# Mutating a minibinder against BLIP

The target is the beta-lactamase inhibitor (BLIP) from Gallaecimonas.

Target sequence: MKRWILPFALMAALAGCSKVTLENYDKLSVGMKKADVEALLGKADSCGDAVLKAQSCQWKSGDKTITVQFLGDTVAVYSRAGF

Starting binder sequence: SEAKEIREEMRELIELLERPAENTSPQVKVIVRILKEILEENIDALGGAGSAAIAAALRKLLQRAKRFLEQIRRERRRRRRRSR

A model of the two together, with the target as the first chain:
């Protein structure tokens, strides 16, 4: 009768581990391609509208935020908050 | 005029970005080239009807380009410390 989803909840928690870490932030550099940023950090949690090929995207985990500003598909600016 | 102000800010910022001290890597040079192309392409549109939206977009891009200048200065400081 104990048909709890505890095993699935534990697996979901491990699968939900964030790549928003200081170690990964330190791997960012000007000139990286958006695809490489997403391989490093996962898909962005949100992106603003692209304006004149400039677009800002955010990756969040709890209080931690990494913000990357792209020009075209290339990293121009990156910053962090909450670390 | 607003168009004149944007053109002047664009020229000043591009001049700073092209200084040898800031423009030292291939990655920076590519981004500066793309930025110049975007600014120059859209500054001509400022003379047309509906130019208020273009002016607003260009001012945002100029603000982001100023943040880019600070980013390359930060990376330059890191490289100097590591190259010792």

Every structure and binding change described here is computed, and none has been measured.

## The target's strands and the loop at Gly31

Is the R64F variant predicted to bind more strongly than its parent, the starting design? Yes, much more strongly. Arg64, in the binder's third helix, hydrogen-bonds to the backbone of target Ala54 and packs against Gln69. Phe64 gives up that bond but touches target Ala54, Gln69, Phe70, Leu71 and Ala76, a largely nonpolar patch that probably suits a hydrophobic side chain better than a charged one. Nearby, binder Arg67 gains a hydrogen bond to target Gln69, while binder Gln71 loses contact with target Val30. This variant becomes the parent.

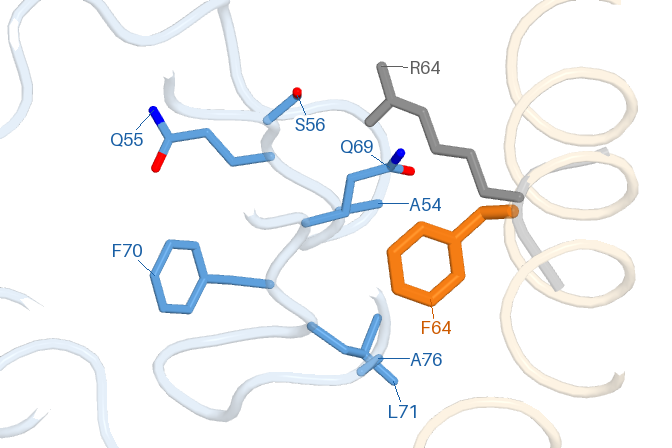
R64F beside target Ala54, Gln69, Phe70, Leu71 and Ala76, with the old side chain gray, the new one orange and target residues blue. Here and below, any dashes link polar atoms that lie close in one sampled model; the text counts only contacts that most of the models share.

True or false: compared with the parent, Q27R changes predicted binding very little. True. Gln27, in the binder's second helix, rests against Gly31 in a target loop, and arginine does the same. The added charge finds no new partner, and the parent keeps Gln27.

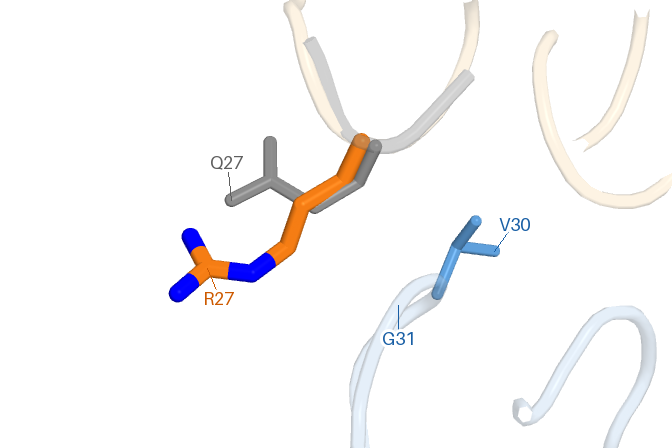
Q27R beside target Val30 and Gly31.

Is complex formation predicted to be favoured or disfavoured by F68Y? Strongly disfavoured. Both phenylalanine and tyrosine at this third-helix position pack on target Ala76, so the contacts alone do not explain the loss. The added hydroxyl may crowd the site or be buried without a hydrogen-bonding partner. Phe68 stays.

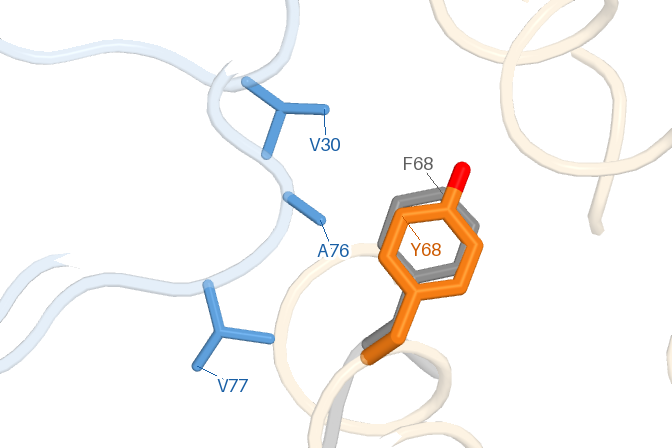
F68Y beside target Val30, Ala76 and Val77.

Is the R67K variant expected to be a stronger binder? No, it is predicted to bind about as well. Arg67, in the third helix, hydrogen-bonds to target Gln69 and packs on both Gln69 and Val77. Lysine keeps only the Val77 contact, which suggests that the link to Gln69 adds little. The parent is unchanged.

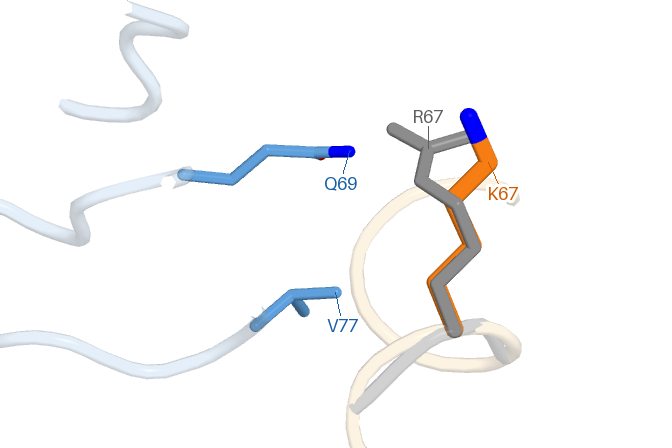
R67K beside target Gln69 and Val77.

True or false: L35A makes little difference to modelled binding. False; binding deteriorates. Leu35, in the binder's second helix, packs against Leu71 on a target strand, whereas alanine hardly reaches it. Shortening the side chain probably sacrifices useful hydrophobic contact, and Leu35 is retained.

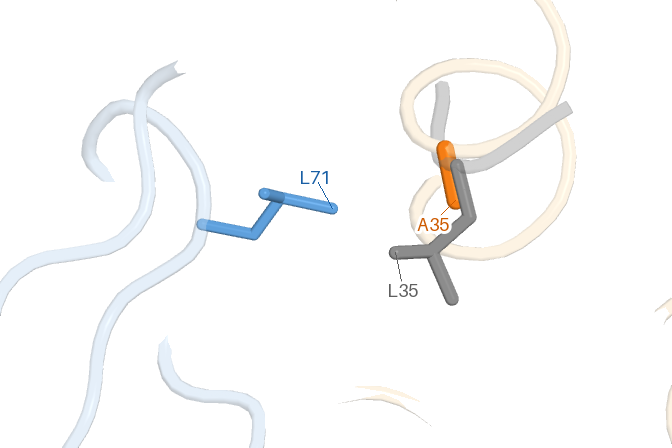
L35A beside target Leu71.

Does R67A favour or disfavour the predicted complex? Neither; formation is essentially unaffected. Like lysine, alanine at binder position 67 loses the links to target Gln69 and still touches Val77. Neither length nor positive charge seems necessary here. With nothing gained, the parent keeps Arg67.

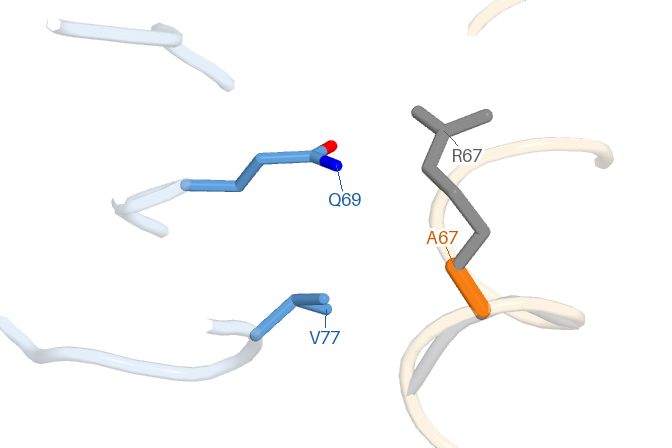
R67A beside target Gln69 and Val77.

## Around target Val77 and Tyr78

Is the Q71A variant a stronger binder in the prediction? No, it is a far weaker one. Gln71, in the binder's third helix, packs on target Val77 and Tyr78 and hydrogen-bonds to the Tyr78 backbone. Alanine makes no lasting contact with the target.

The effect also spreads a turn along the helix, where binder Glu75 loses its packing on target Val30 and its hydrogen bonds to the Val30 backbone and Tyr78. New contacts from binder Gln27 to Val30 and binder Phe68 to Val77 do not compensate. Position 71 appears to help seat this end of the helix, and the mutation is dropped.

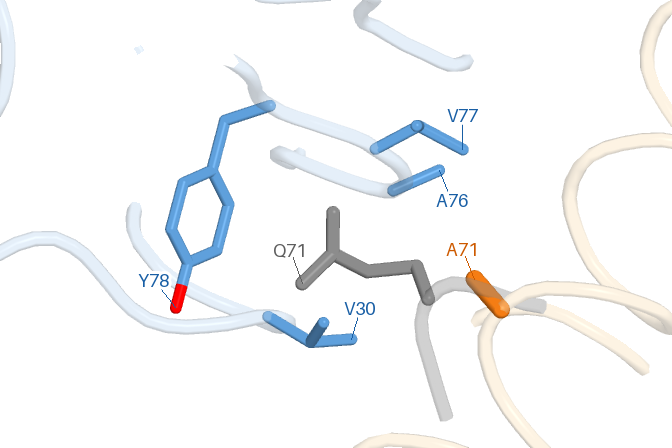
Q71A beside target Val30, Ala76, Val77 and Tyr78.

True or false: Q71E leaves predicted binding nearly unchanged. False; binding deteriorates sharply. The variant yields no reliable bound structure, so its contacts cannot be compared with those of binder Gln71. Glutamate has almost the same shape as glutamine, and one plausible explanation is that a negative charge is poorly tolerated against target Val77 and the Tyr78 backbone. Gln71 stays.

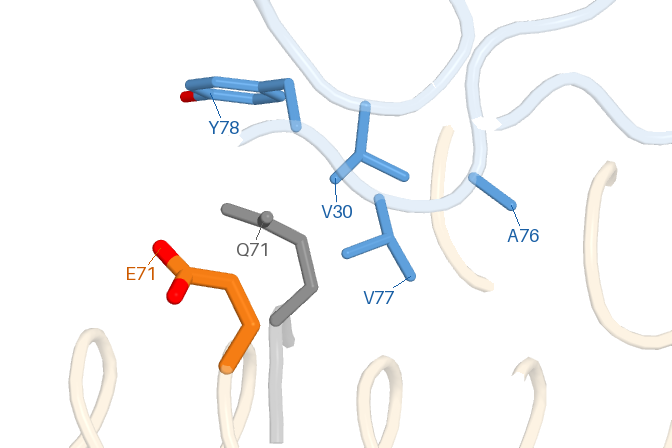
Q71E beside target Val30, Ala76, Val77 and Tyr78.

Is complex formation computed to be favoured or disfavoured by Q71L? Heavily disfavoured. Leucine packs on target Val30 and Val77 but loses all of glutamine's contact with Tyr78. Binder Glu75 again loses its hydrogen bond to the Val30 backbone, along with its packing on Val30 and Tyr78. Hydrophobic bulk alone seems unable to replace a side chain that fits against Tyr78, and the parent stands.

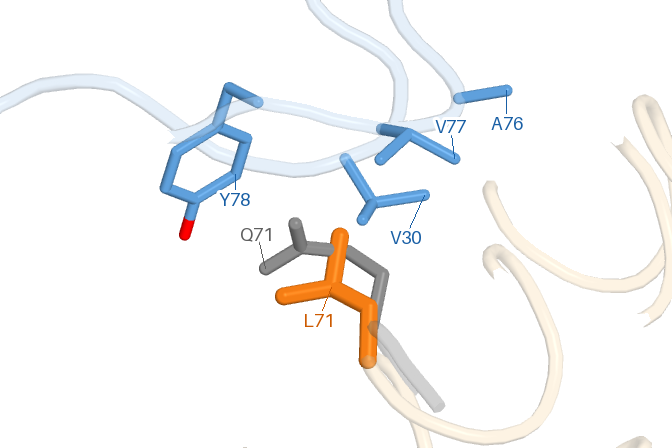
Q71L beside target Val30, Ala76, Val77 and Tyr78.

Is the F64L variant predicted to be a stronger binder? No, it binds about as well. Leucine touches only target Gln69 and Val77, in place of the broad patch covered by binder Phe64. Other contacts appear, however: binder Ile31 meets target Leu71, and binder Gln27 and Gln71 meet target Val30. These shifts may offset the smaller side chain, and they suggest that position 64 benefits from hydrophobic character without needing an aromatic ring. Phe64 remains in the parent.

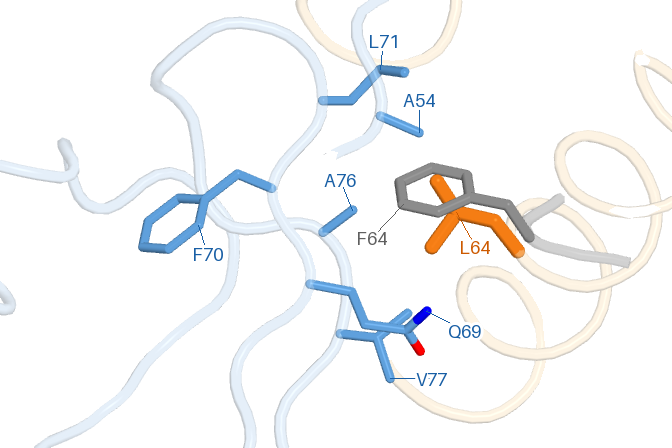
F64L beside target Ala54, Gln69, Phe70, Leu71, Ala76 and Val77.

True or false: E75A has very little effect on expected binding. False; binding deteriorates greatly. Glu75, in the binder's third helix, hydrogen-bonds to the backbone of target Val30 and to Tyr78, and packs against both. Alanine holds none of these contacts, and binder Arg78 also loses its hydrogen bond to target Tyr78. Binder Gln27 picks up a contact with Val30, but that does not make up the loss. Glu75 probably anchors the helix by bridging a target loop and strand, and it is kept.

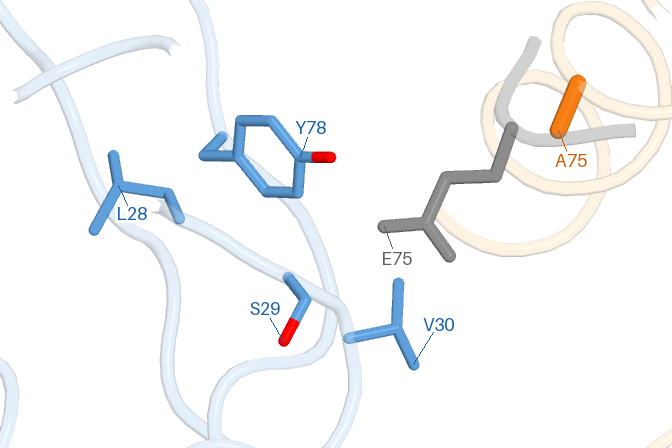
E75A beside target Leu28, Ser29, Val30 and Tyr78.

## Target Leu71, the Leu52 loop and the neighbouring strands

Is the modelled complex favoured or disfavoured by I34E? Favoured. Ile34, in the binder's second helix, packs on target Leu71, and so does the glutamate that replaces it. No new hydrogen bond or salt bridge to the target appears, so the contacts leave the gain unexplained. Glutamate might touch the leucine with its methylene groups while turning its charge toward water. This variant, carrying R64F+I34E, becomes the parent.

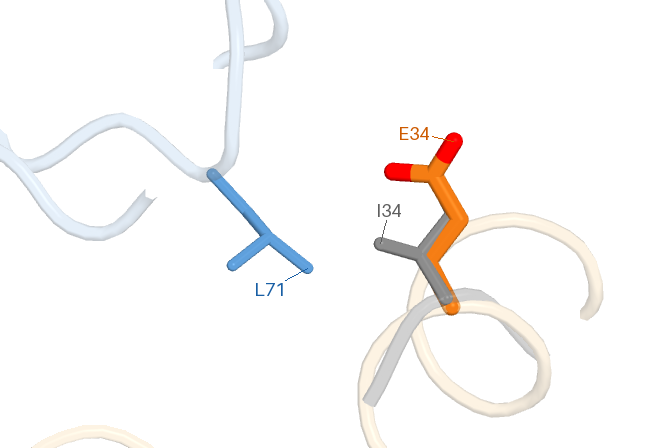
I34E beside target Leu71.

Is R67A predicted to make this new parent a stronger binder? No, it binds about as well. In this background binder Arg67 only packs on target Val77, with no hydrogen bond to Gln69, and alanine preserves that packing. The position again looks tolerant, and the mutation is not carried forward.

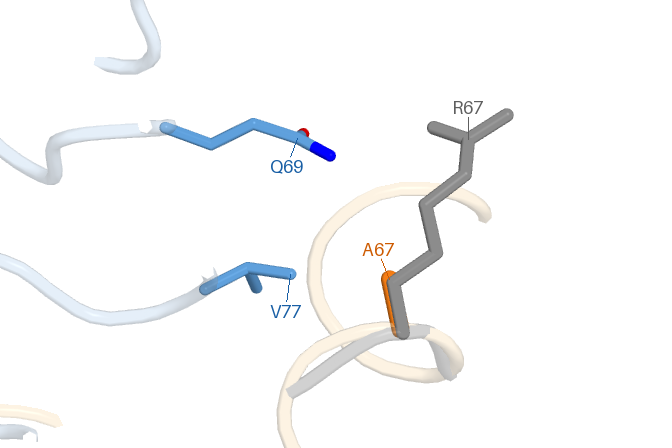
R67A in the Glu34 background, beside target Gln69 and Val77.

True or false: compared with the parent, F68R hardly alters computed binding. False; binding deteriorates severely. Binder Phe68 packs on target Ala76, but with arginine there the complex cannot be placed with any certainty. Together with the tyrosine result, this suggests that the site wants a nonpolar side chain and copes poorly with a polar or charged tip. Phe68 is retained.

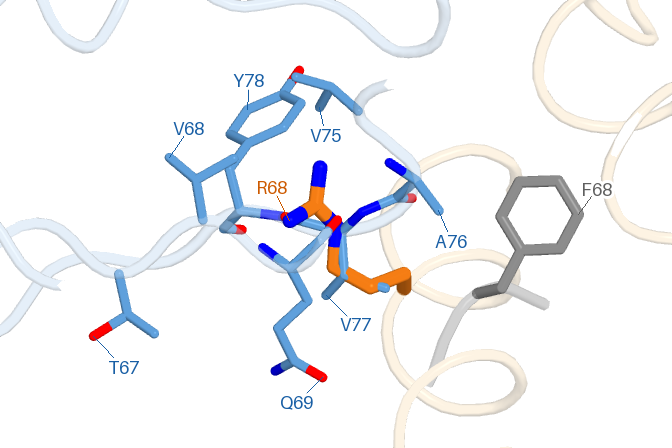
F68R, with the variant laid onto the parent's pose, beside target Gln69, Val75, Ala76, Val77 and Tyr78.

Does I38V favour or disfavour complex formation in the prediction? Neither; formation is about the same. Ile38, in the binder's second helix, packs on target loop residues Leu52 and Lys53. Valine, one carbon smaller, reaches both, and binder Asn42 gains a contact with Leu52. Either branched hydrophobic side chain seems adequate, and the parent keeps Ile38.

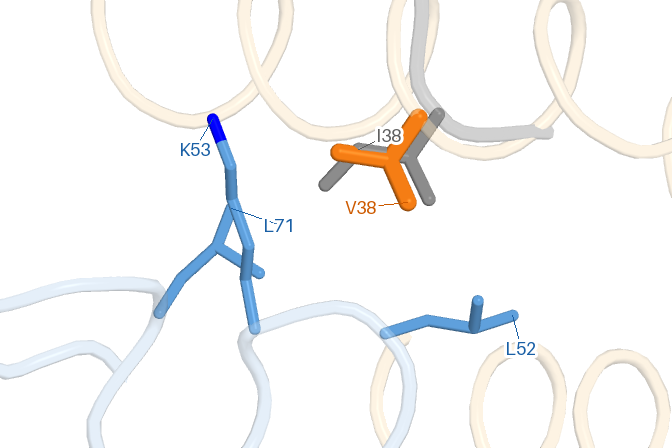
I38V beside target Leu52, Lys53 and Leu71.

Is the Q71T variant expected to be a stronger binder? No, it is predicted to bind about as well. Threonine at binder position 71 lacks glutamine's hydrogen bond to the target Tyr78 backbone, yet it still packs on Val77 and Tyr78. That bond therefore appears dispensable. What glutamine and threonine share is an uncharged polar side chain touching both residues, which alanine, glutamate and leucine do not provide. The parent is unchanged.

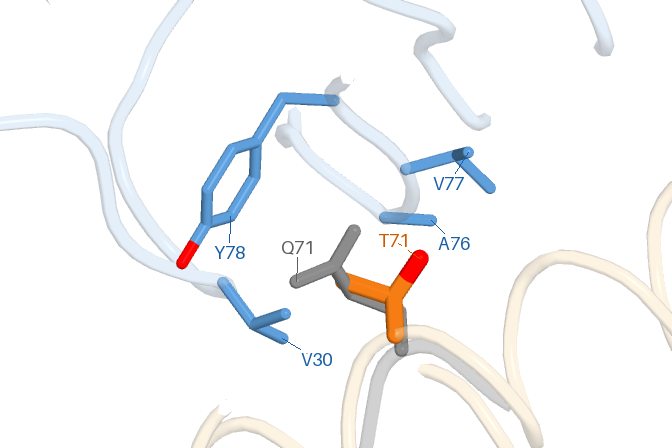
Q71T beside target Val30, Ala76, Val77 and Tyr78.

## What this target wants from a binder

The best design carries R64F+I34E. It is predicted to bind far better than the starting design, and its interface is modelled with confidence.

Final binder sequence: SEAKEIREEMRELIELLERPAENTSPQVKVIVRELKEILEENIDALGGAGSAAIAAALRKLLQFAKRFLEQIRRERRRRRRRSR

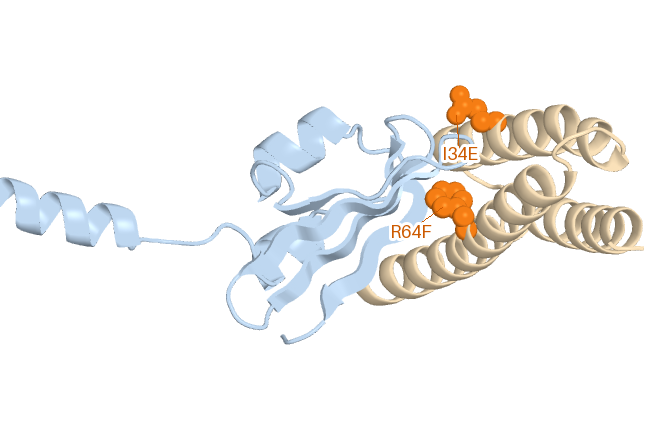
The whole final complex, with the target pale blue, the binder pale orange and the mutated side chains, Glu34 and Phe64, as orange spheres.

The predictions favour a hydrophobic centre laid across the target's strands. Binder position 64 does well with phenylalanine or leucine near target Gln69, position 68 wants phenylalanine over Ala76, and position 35 prefers leucine to alanine against Leu71. Beside that same target leucine, position 34 does better with glutamate than isoleucine, for reasons that remain unclear.

At target Tyr78, the predictions favour glutamine or threonine at binder position 71, along with Glu75 bridging Tyr78 and the Val30 backbone. Binder positions 27, 38 and 67 tolerate the substitutions tried. Binder Ala57, Leu58 and Leu61 pack on target Leu52, but their importance is untested.

The predicted choices to avoid in the binder are arginine at 64, tyrosine or arginine at 68, alanine, glutamate or leucine at 71, and alanine at 35 or 75.